# Changing a minibinder against a DUF736 protein

The target was a bacterial DUF736 domain-containing protein.

Target sequence: MSTIIGTVRKNEDGSYRGNLKTLTVRAEIDIVPLDNPGPNGPHFRIFASTGFEAGAVWRKTSRTNGTPYLSFKLDAPELPQTLYGNMGRQPGQDDEDVLCLIWSRD

Starting binder sequence: SDFSNMSLSEIERELNKVMSENYKTPEQLFDIMEALDENGEEPDEETEKKLDELDEQNDEQHDIIQELMDLMAEMMSS

The two are predicted to dock like this:
């Protein structure tokens, strides 16, 4: 069982680039900051390499240790339902700029 | 969160448990925040308490998931 459905790397401009990889999904994605995020709205948009907007990301700060992390929503016609999850540091490595998309199974 | 004495299978079981508990938390947070943004509203006191509860829950679950995934990666590399 795998709970990691993608990996992205932070660019100097604050965006992220990487890919989704599940059983049937293989897509390059860009996670792009919004210029004027609402107070409660998403802070990033997720685009596939085709330009299709596939989701959104918002910033969180851990109340337990103050560490920032991101939460994501993926919504596309290929998905049988909207996917939600958190983005966190890739296990087993120390690079703060590399994040994985963590999807929790029911 | 003291996982230092767990076997690989115990870690895997605990990870699955926390992930199952975390399944709905980001969705509930996102739904509330999107509704507020759509209406241009600040949360009232009741909604703020709900957001705080969900944030705390998601934060704890996320931290545990990260720790367990790190432990699994470390044990599998040996």

Every structure and effect here came from comparing computed models of the complex, and none was measured.

## Round 1: p.Gln66Glu

We began with p.Gln66Glu, which was predicted to diminish binding. On the binder's second helix, Gln66 had rested against target Gly88 and Arg89, hydrogen-bonding to the latter's backbone. Glutamate lacks glutamine's donor group, which may have mattered, but the new complex was too uncertain to inspect. The starting sequence remained our working design.

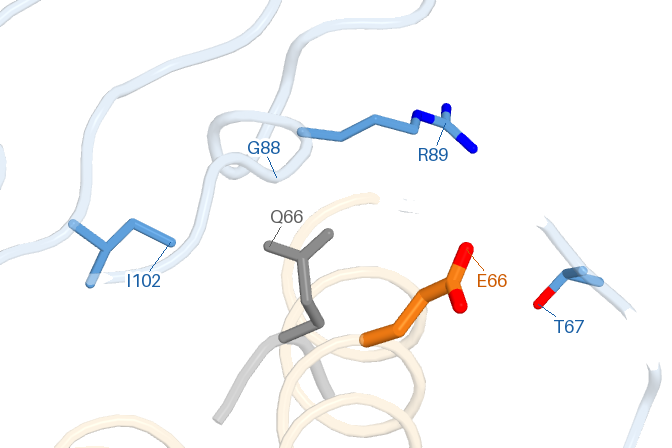
Binder p.Gln66Glu, old side chain gray and new orange, with target Gly88 and Arg89 in blue. Here and below, any dashes link polar atoms that lie close in one sampled model; the text follows the consensus of the predictions, so the two can differ.

## Round 2: p.Glu27Trp and p.His62Trp

Together, p.Glu27Trp and p.His62Trp ranked far lower and were dropped. Binder Glu27, on the first helix, had lain against target Tyr84, and binder His62, on the second, against target Tyr69 and Asn86. No reliable arrangement emerged, so crowding by either tryptophan was only a guess.

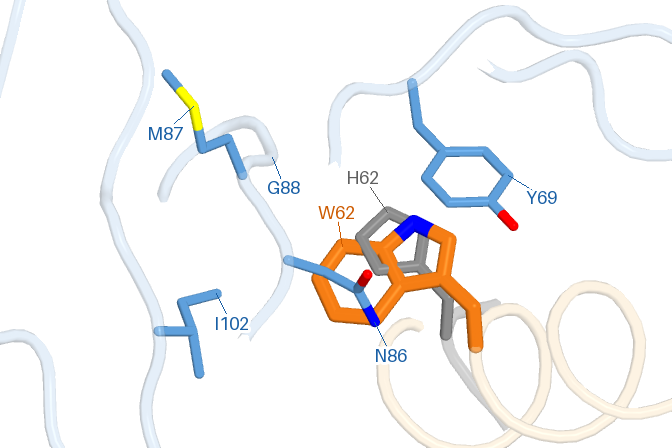
Binder p.His62Trp with target Tyr69, Asn86 and Ile102.

## Round 3: p.Glu34Tyr and p.Glu41Gln

With p.Glu34Tyr and p.Glu41Gln, the ranking hardly moved, and neither was kept. The first helix lost its salt bridge to target Lys73, suggesting that bridge was dispensable. Binder loop position 41 grazed target Asn40 either way.

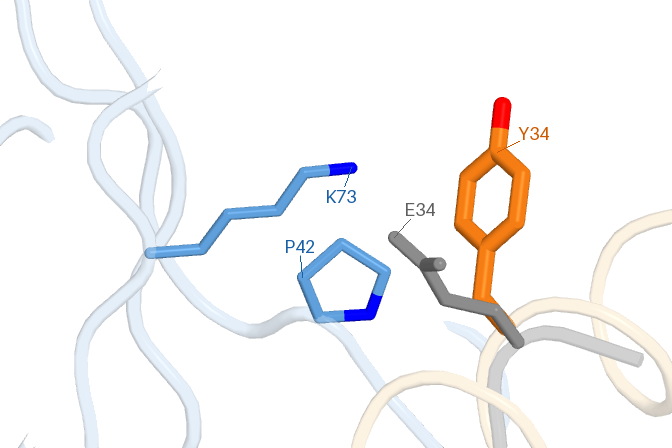
Binder p.Glu34Tyr with target Pro42 and Lys73.

## Round 4: p.Pro26Glu and p.Glu34Asp

Next, p.Pro26Glu and p.Glu34Asp ranked lower and were set aside. The first put a charge where binder Pro26 had met target Gly85, and the second shortened the acid that had reached target Lys73. Burying a charge could have been costly, but we had no dependable structure to check.

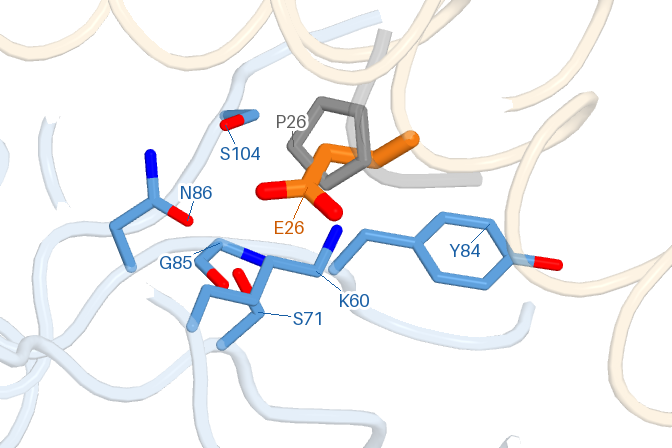
Binder p.Pro26Glu with target Tyr84, Gly85 and Asn86.

## Round 5: p.Ser20Ala and p.Gln66Glu

Combining p.Ser20Ala with p.Gln66Glu was predicted to diminish binding sharply, so the working design stood. Binder Ser20 had only brushed target Arg105 and Asp106. As before with glutamate at binder position 66, the complex could not be modelled confidently, leaving the larger drop unexplained.

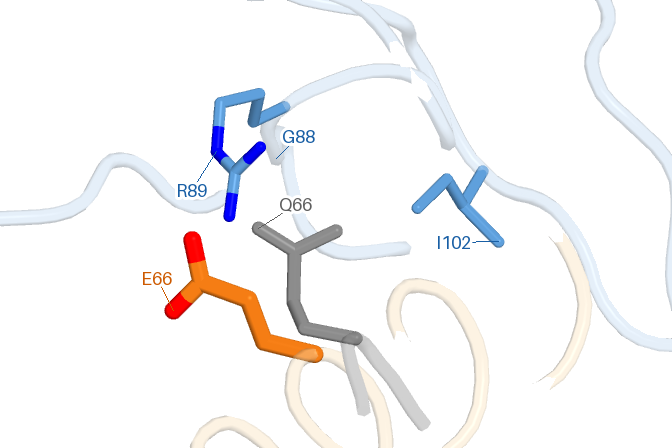
Binder p.Gln66Glu with target Gly88, Arg89 and Ile102.

## Round 6: p.Tyr23Gly and p.Asn58Asp

The pair p.Tyr23Gly and p.Asn58Asp ranked lower and was discarded. Binder Tyr23 had hydrogen-bonded to target Gln81, and binder Asn58 to target Tyr69 and Asn86. Glycine might have loosened the first helix, while aspartate removed a donor from the second. Without a trustworthy model, both remained possible causes.

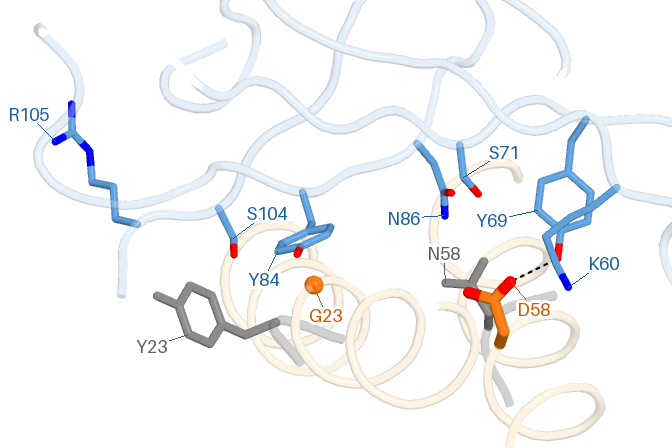
Binder p.Tyr23Gly and p.Asn58Asp with target Tyr69, Asn86 and Arg105.

## Round 7: p.Met19Leu and p.His62Phe

Introducing p.Met19Leu and p.His62Phe was predicted to boost binding, giving us a new working design. Binder Phe62 kept histidine's contacts with target Tyr69 and Asn86 and added Met87, Gly88 and Ile102. Binder Leu19 only skimmed target Thr3 and Ser104, where methionine had packed, and binder Gln66 lost its hydrogen bond. The nonpolar ring plausibly suited those target strands, although neither change was tested alone.

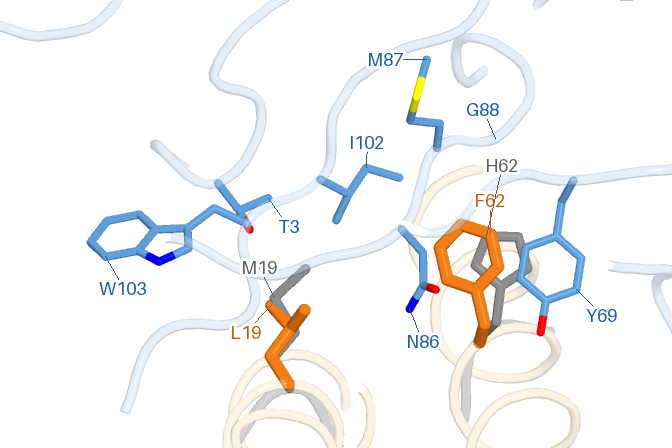
Binder p.Met19Leu and p.His62Phe with target Thr3, Tyr69, Met87 and Ile102.

## Round 8: p.Ser20Tyr and p.Glu60Trp

Adding p.Ser20Tyr and p.Glu60Trp lowered the ranking, and we kept neither. Binder Tyr20 settled against target Arg105, while binder position 60 had no lasting partner before or after. These contacts did not explain the decline.

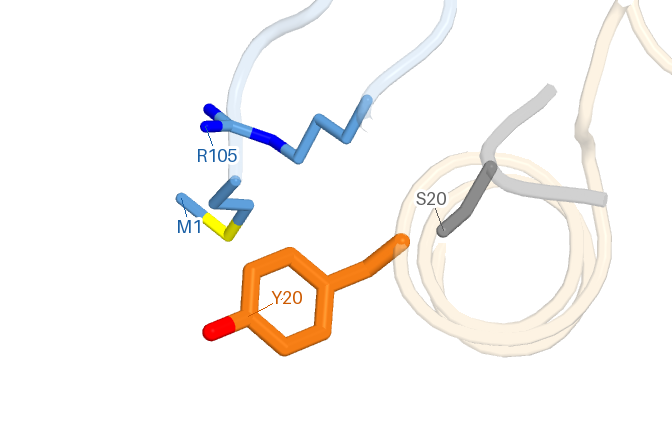
Binder p.Ser20Tyr with target Met1 and Arg105, the old binder overlaid on the new pose.

## Round 9: p.Phe30Ile

On its own, p.Phe30Ile was predicted to boost binding greatly, and it joined the working design. From the first helix, isoleucine touched the same target residues as phenylalanine had: Trp58, Ser71, Phe72, Lys73 and Tyr84. So what differed? Perhaps the smaller, branched side chain let the helix sit better on this aromatic-rich surface. Consistent with some movement, binder Pro26 switched from target Tyr84 to Gly85.

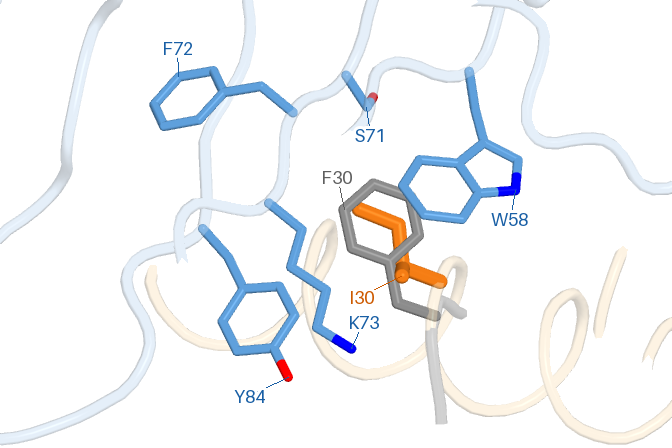
Binder p.Phe30Ile with target Trp58, Phe72, Lys73 and Tyr84.

## Round 10: p.Glu34Tyr

Tried alone, p.Glu34Tyr left predicted binding about level and was not adopted. Tyrosine still touched target Trp58 but gave up the salt bridge to target Lys73. Hydrogen bonds gained elsewhere may have compensated, or the bridge contributed little.

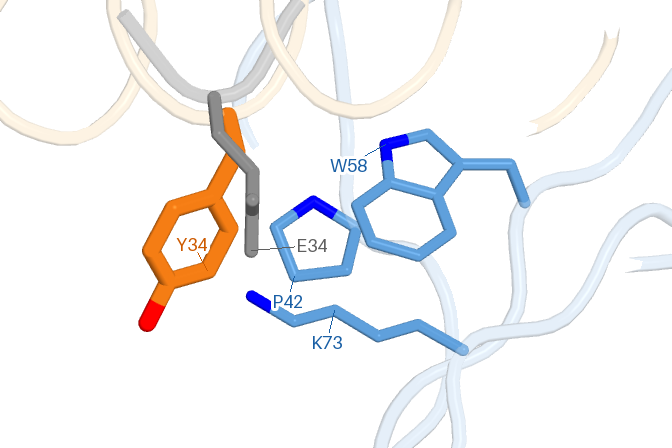
Binder p.Glu34Tyr with target Pro42, Trp58 and Lys73.

## Round 11: p.Glu12Gln

The change p.Glu12Gln made little difference to the ranking and was left out. Binder Glu12 had made glancing contact with target Met1, and glutamine found no stable partner, suggesting a peripheral position.

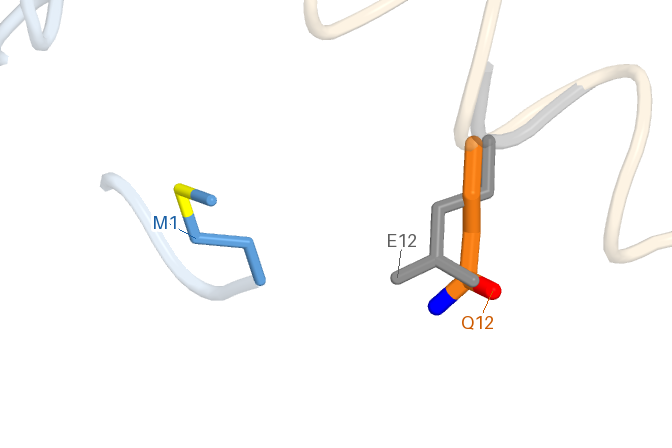
Binder p.Glu12Gln with target Met1.

## Round 12: p.Tyr23Ala and p.Glu56Met

With p.Tyr23Ala and p.Glu56Met, the binder ranked higher and became the working design. Binder Tyr23 had covered target Ser104, Arg105 and Asp106, whereas alanine met only the last. Nearby, binder Lys24 gained a salt bridge to target Asp106, and binder Asn22 a hydrogen bond to target Asn86.

On the second helix, Met56 lay against target Arg63, which glutamate had scarcely reached. The benefit could have come from making room at the target's tail, from the added packing, or from both.

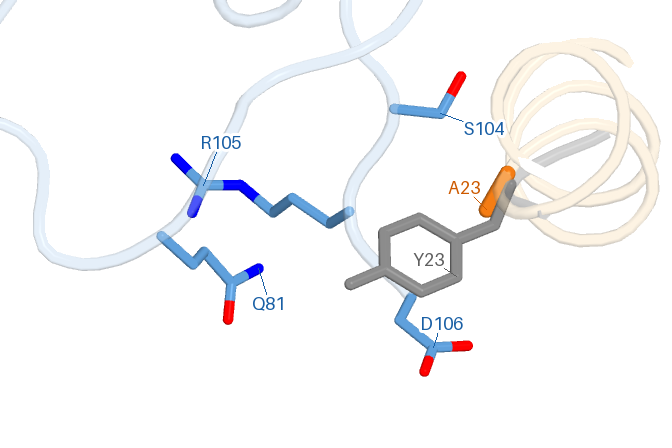
Binder p.Tyr23Ala with target Ser104, Arg105 and Asp106.

## Round 13: p.Lys24Arg and p.Glu34Ile

Together, p.Lys24Arg and p.Glu34Ile roughly tied with the working design, which stayed. The salt bridges to target Asp106 and Lys73 both disappeared, while binder Ile34 still leaned on target Trp58. Apparently neither bridge was essential.

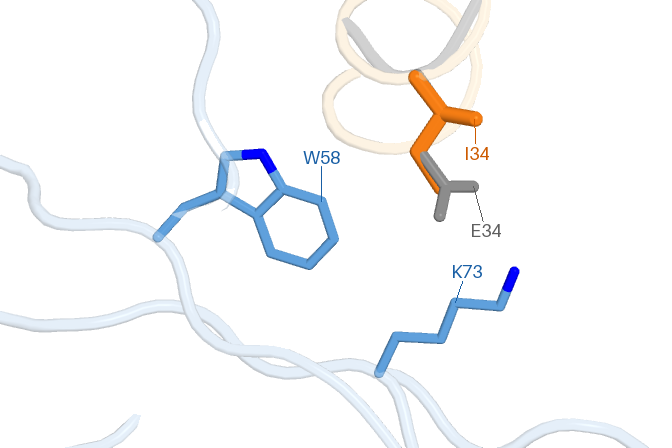
Binder p.Glu34Ile with target Trp58 and Lys73.

## Round 14: p.Phe62Ala and p.Asp63Glu

After p.Phe62Ala and p.Asp63Glu, predicted binding was much the same, and neither went forward. Alanine reduced the ring's broad footprint to a light touch on target Asn86. Binder Glu63 hydrogen-bonded only to target Thr64, where aspartate had also reached target Ser62 and Asn65. The tie was not explained by these losses, and it cautioned against crediting round 7 to phenylalanine alone.

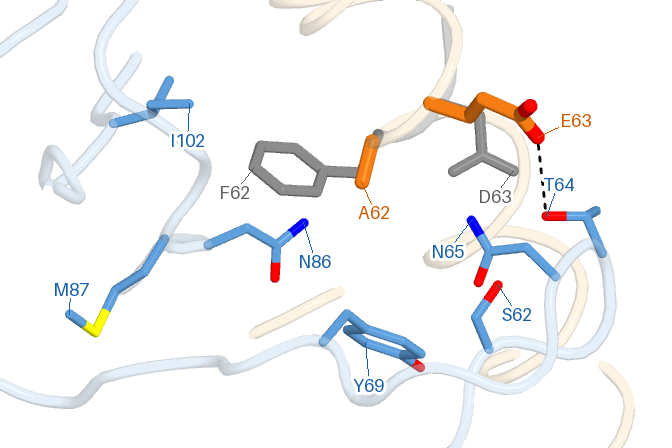
Binder p.Phe62Ala and p.Asp63Glu with target Thr64, Tyr69 and Asn86.

## Round 15: p.Met33Lys

Then came p.Met33Lys, which ranked about equally and was not retained. Lysine kept methionine's contact with target Asn40, lost target Trp58 and approached the like-charged target Lys60. Its flexibility may have softened the repulsion.

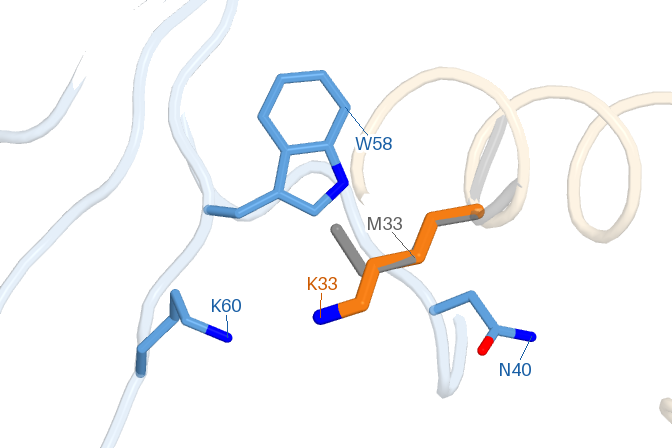
Binder p.Met33Lys with target Asn40, Trp58 and Lys60.

## Round 16: p.Glu27Asn

The predicted effect of p.Glu27Asn was negligible, so glutamate stayed. Both side chains rested on target Tyr84, suggesting that this contact needed no negative charge.

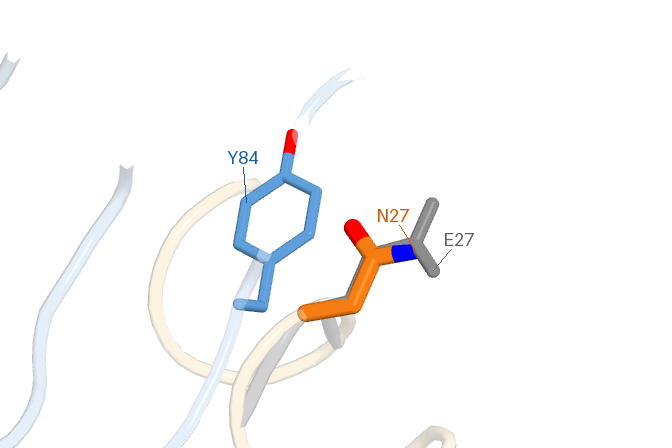
Binder p.Glu27Asn with target Tyr84.

## Round 17: p.Ile30Val and p.Gln66Leu

Pairing p.Ile30Val with p.Gln66Leu was predicted to diminish binding, and both were dropped. Valine, one carbon smaller, no longer reached target Phe72. Binder Leu66 pressed on target Gly88, which glutamine had merely grazed. Valine may have underfilled its site, but leucine could equally have been responsible.

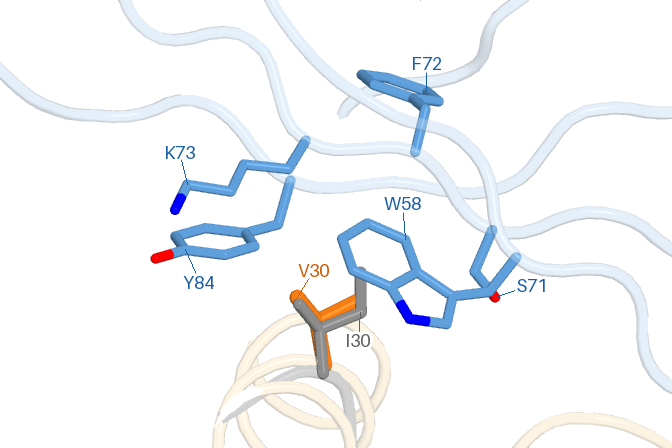
Binder p.Ile30Val with target Trp58, Phe72 and Tyr84.

## Round 18: p.Glu34Gln

With p.Glu34Gln, the ranking held about steady and the working design remained. Glutamine stayed against target Trp58 and replaced the salt bridge to target Lys73 with a hydrogen bond. Once again, the charge seemed optional.

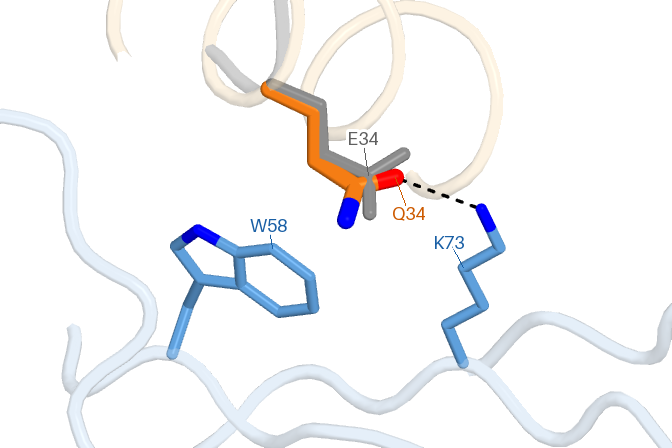
Binder p.Glu34Gln with target Trp58 and Lys73.

## Round 19: p.Asn22Gln and p.Pro26Thr

The binder carrying p.Asn22Gln and p.Pro26Thr ranked lower and was set aside. Its Gln22 kept the hydrogen bond to target Asn86, and its Thr26 touched target Tyr84 as well as Gly85. Elsewhere, however, binder Ile30 lost target Phe72, and bonds to target Ser104 and Asp106 vanished. Either change may have shifted the first helix.

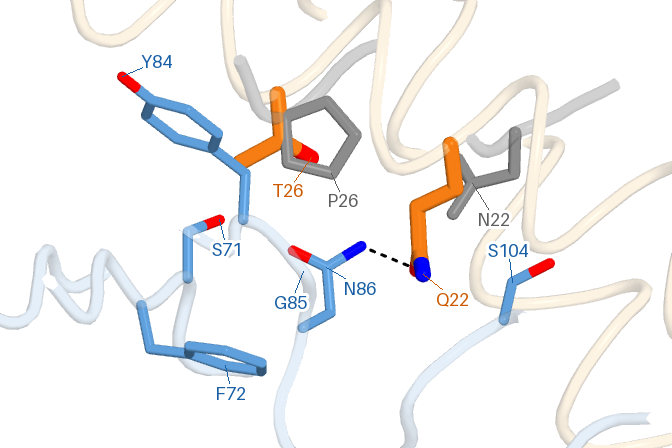
Binder p.Asn22Gln and p.Pro26Thr with target Tyr84, Gly85 and Asn86.

## What the predictions favored

The best design came from round 12 and ranked far higher than the start. It carried p.Met19Leu, p.Tyr23Ala, p.Phe30Ile, p.Glu56Met and p.His62Phe.

Final binder sequence: SDFSNMSLSEIERELNKVLSENAKTPEQLIDIMEALDENGEEPDEETEKKLDELDMQNDEQFDIIQELMDLMAEMMSS

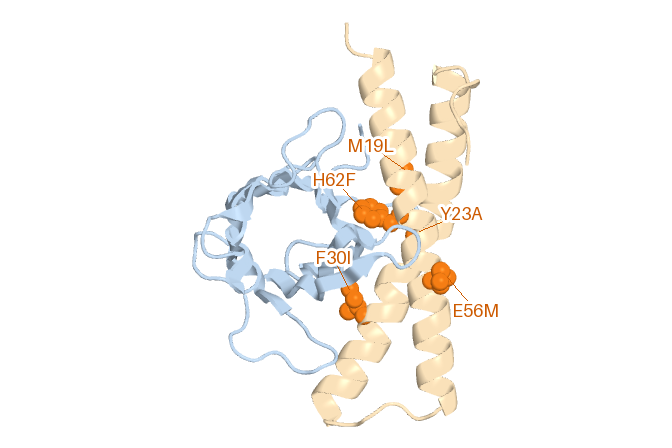
The final complex, target pale blue and binder pale orange, with changed side chains as orange spheres.

So what did this target want? The predictions most clearly favored a medium-sized, branched hydrophobic residue, isoleucine, at binder position 30, against target Trp58, Phe72, Lys73 and Tyr84. They also favored the binder's nonpolar Leu19 with Phe62, and small Ala23 with flexible Met56, though only as pairs, and the ring appeared replaceable.

Polar contacts surrounded that packing: binder Asn22 and Asn58 met target Asn86, binder Asp55, Asp59 and Asp63 engaged the target stretch from Lys60 to Asn65, and binder Asp70 paired with target Arg89. None was tested alone. Binder positions 12, 33 and especially 34 tolerated changes, as did 27 with asparagine.

The predictions disfavored glutamate at binder position 66. Less conclusively, because the changes came in pairs, they argued against tryptophans at binder positions 27 and 62, large aromatics at 20 and 60, glycine at 23 with aspartate at 58, valine at 30 with leucine at 66, and replacing Pro26.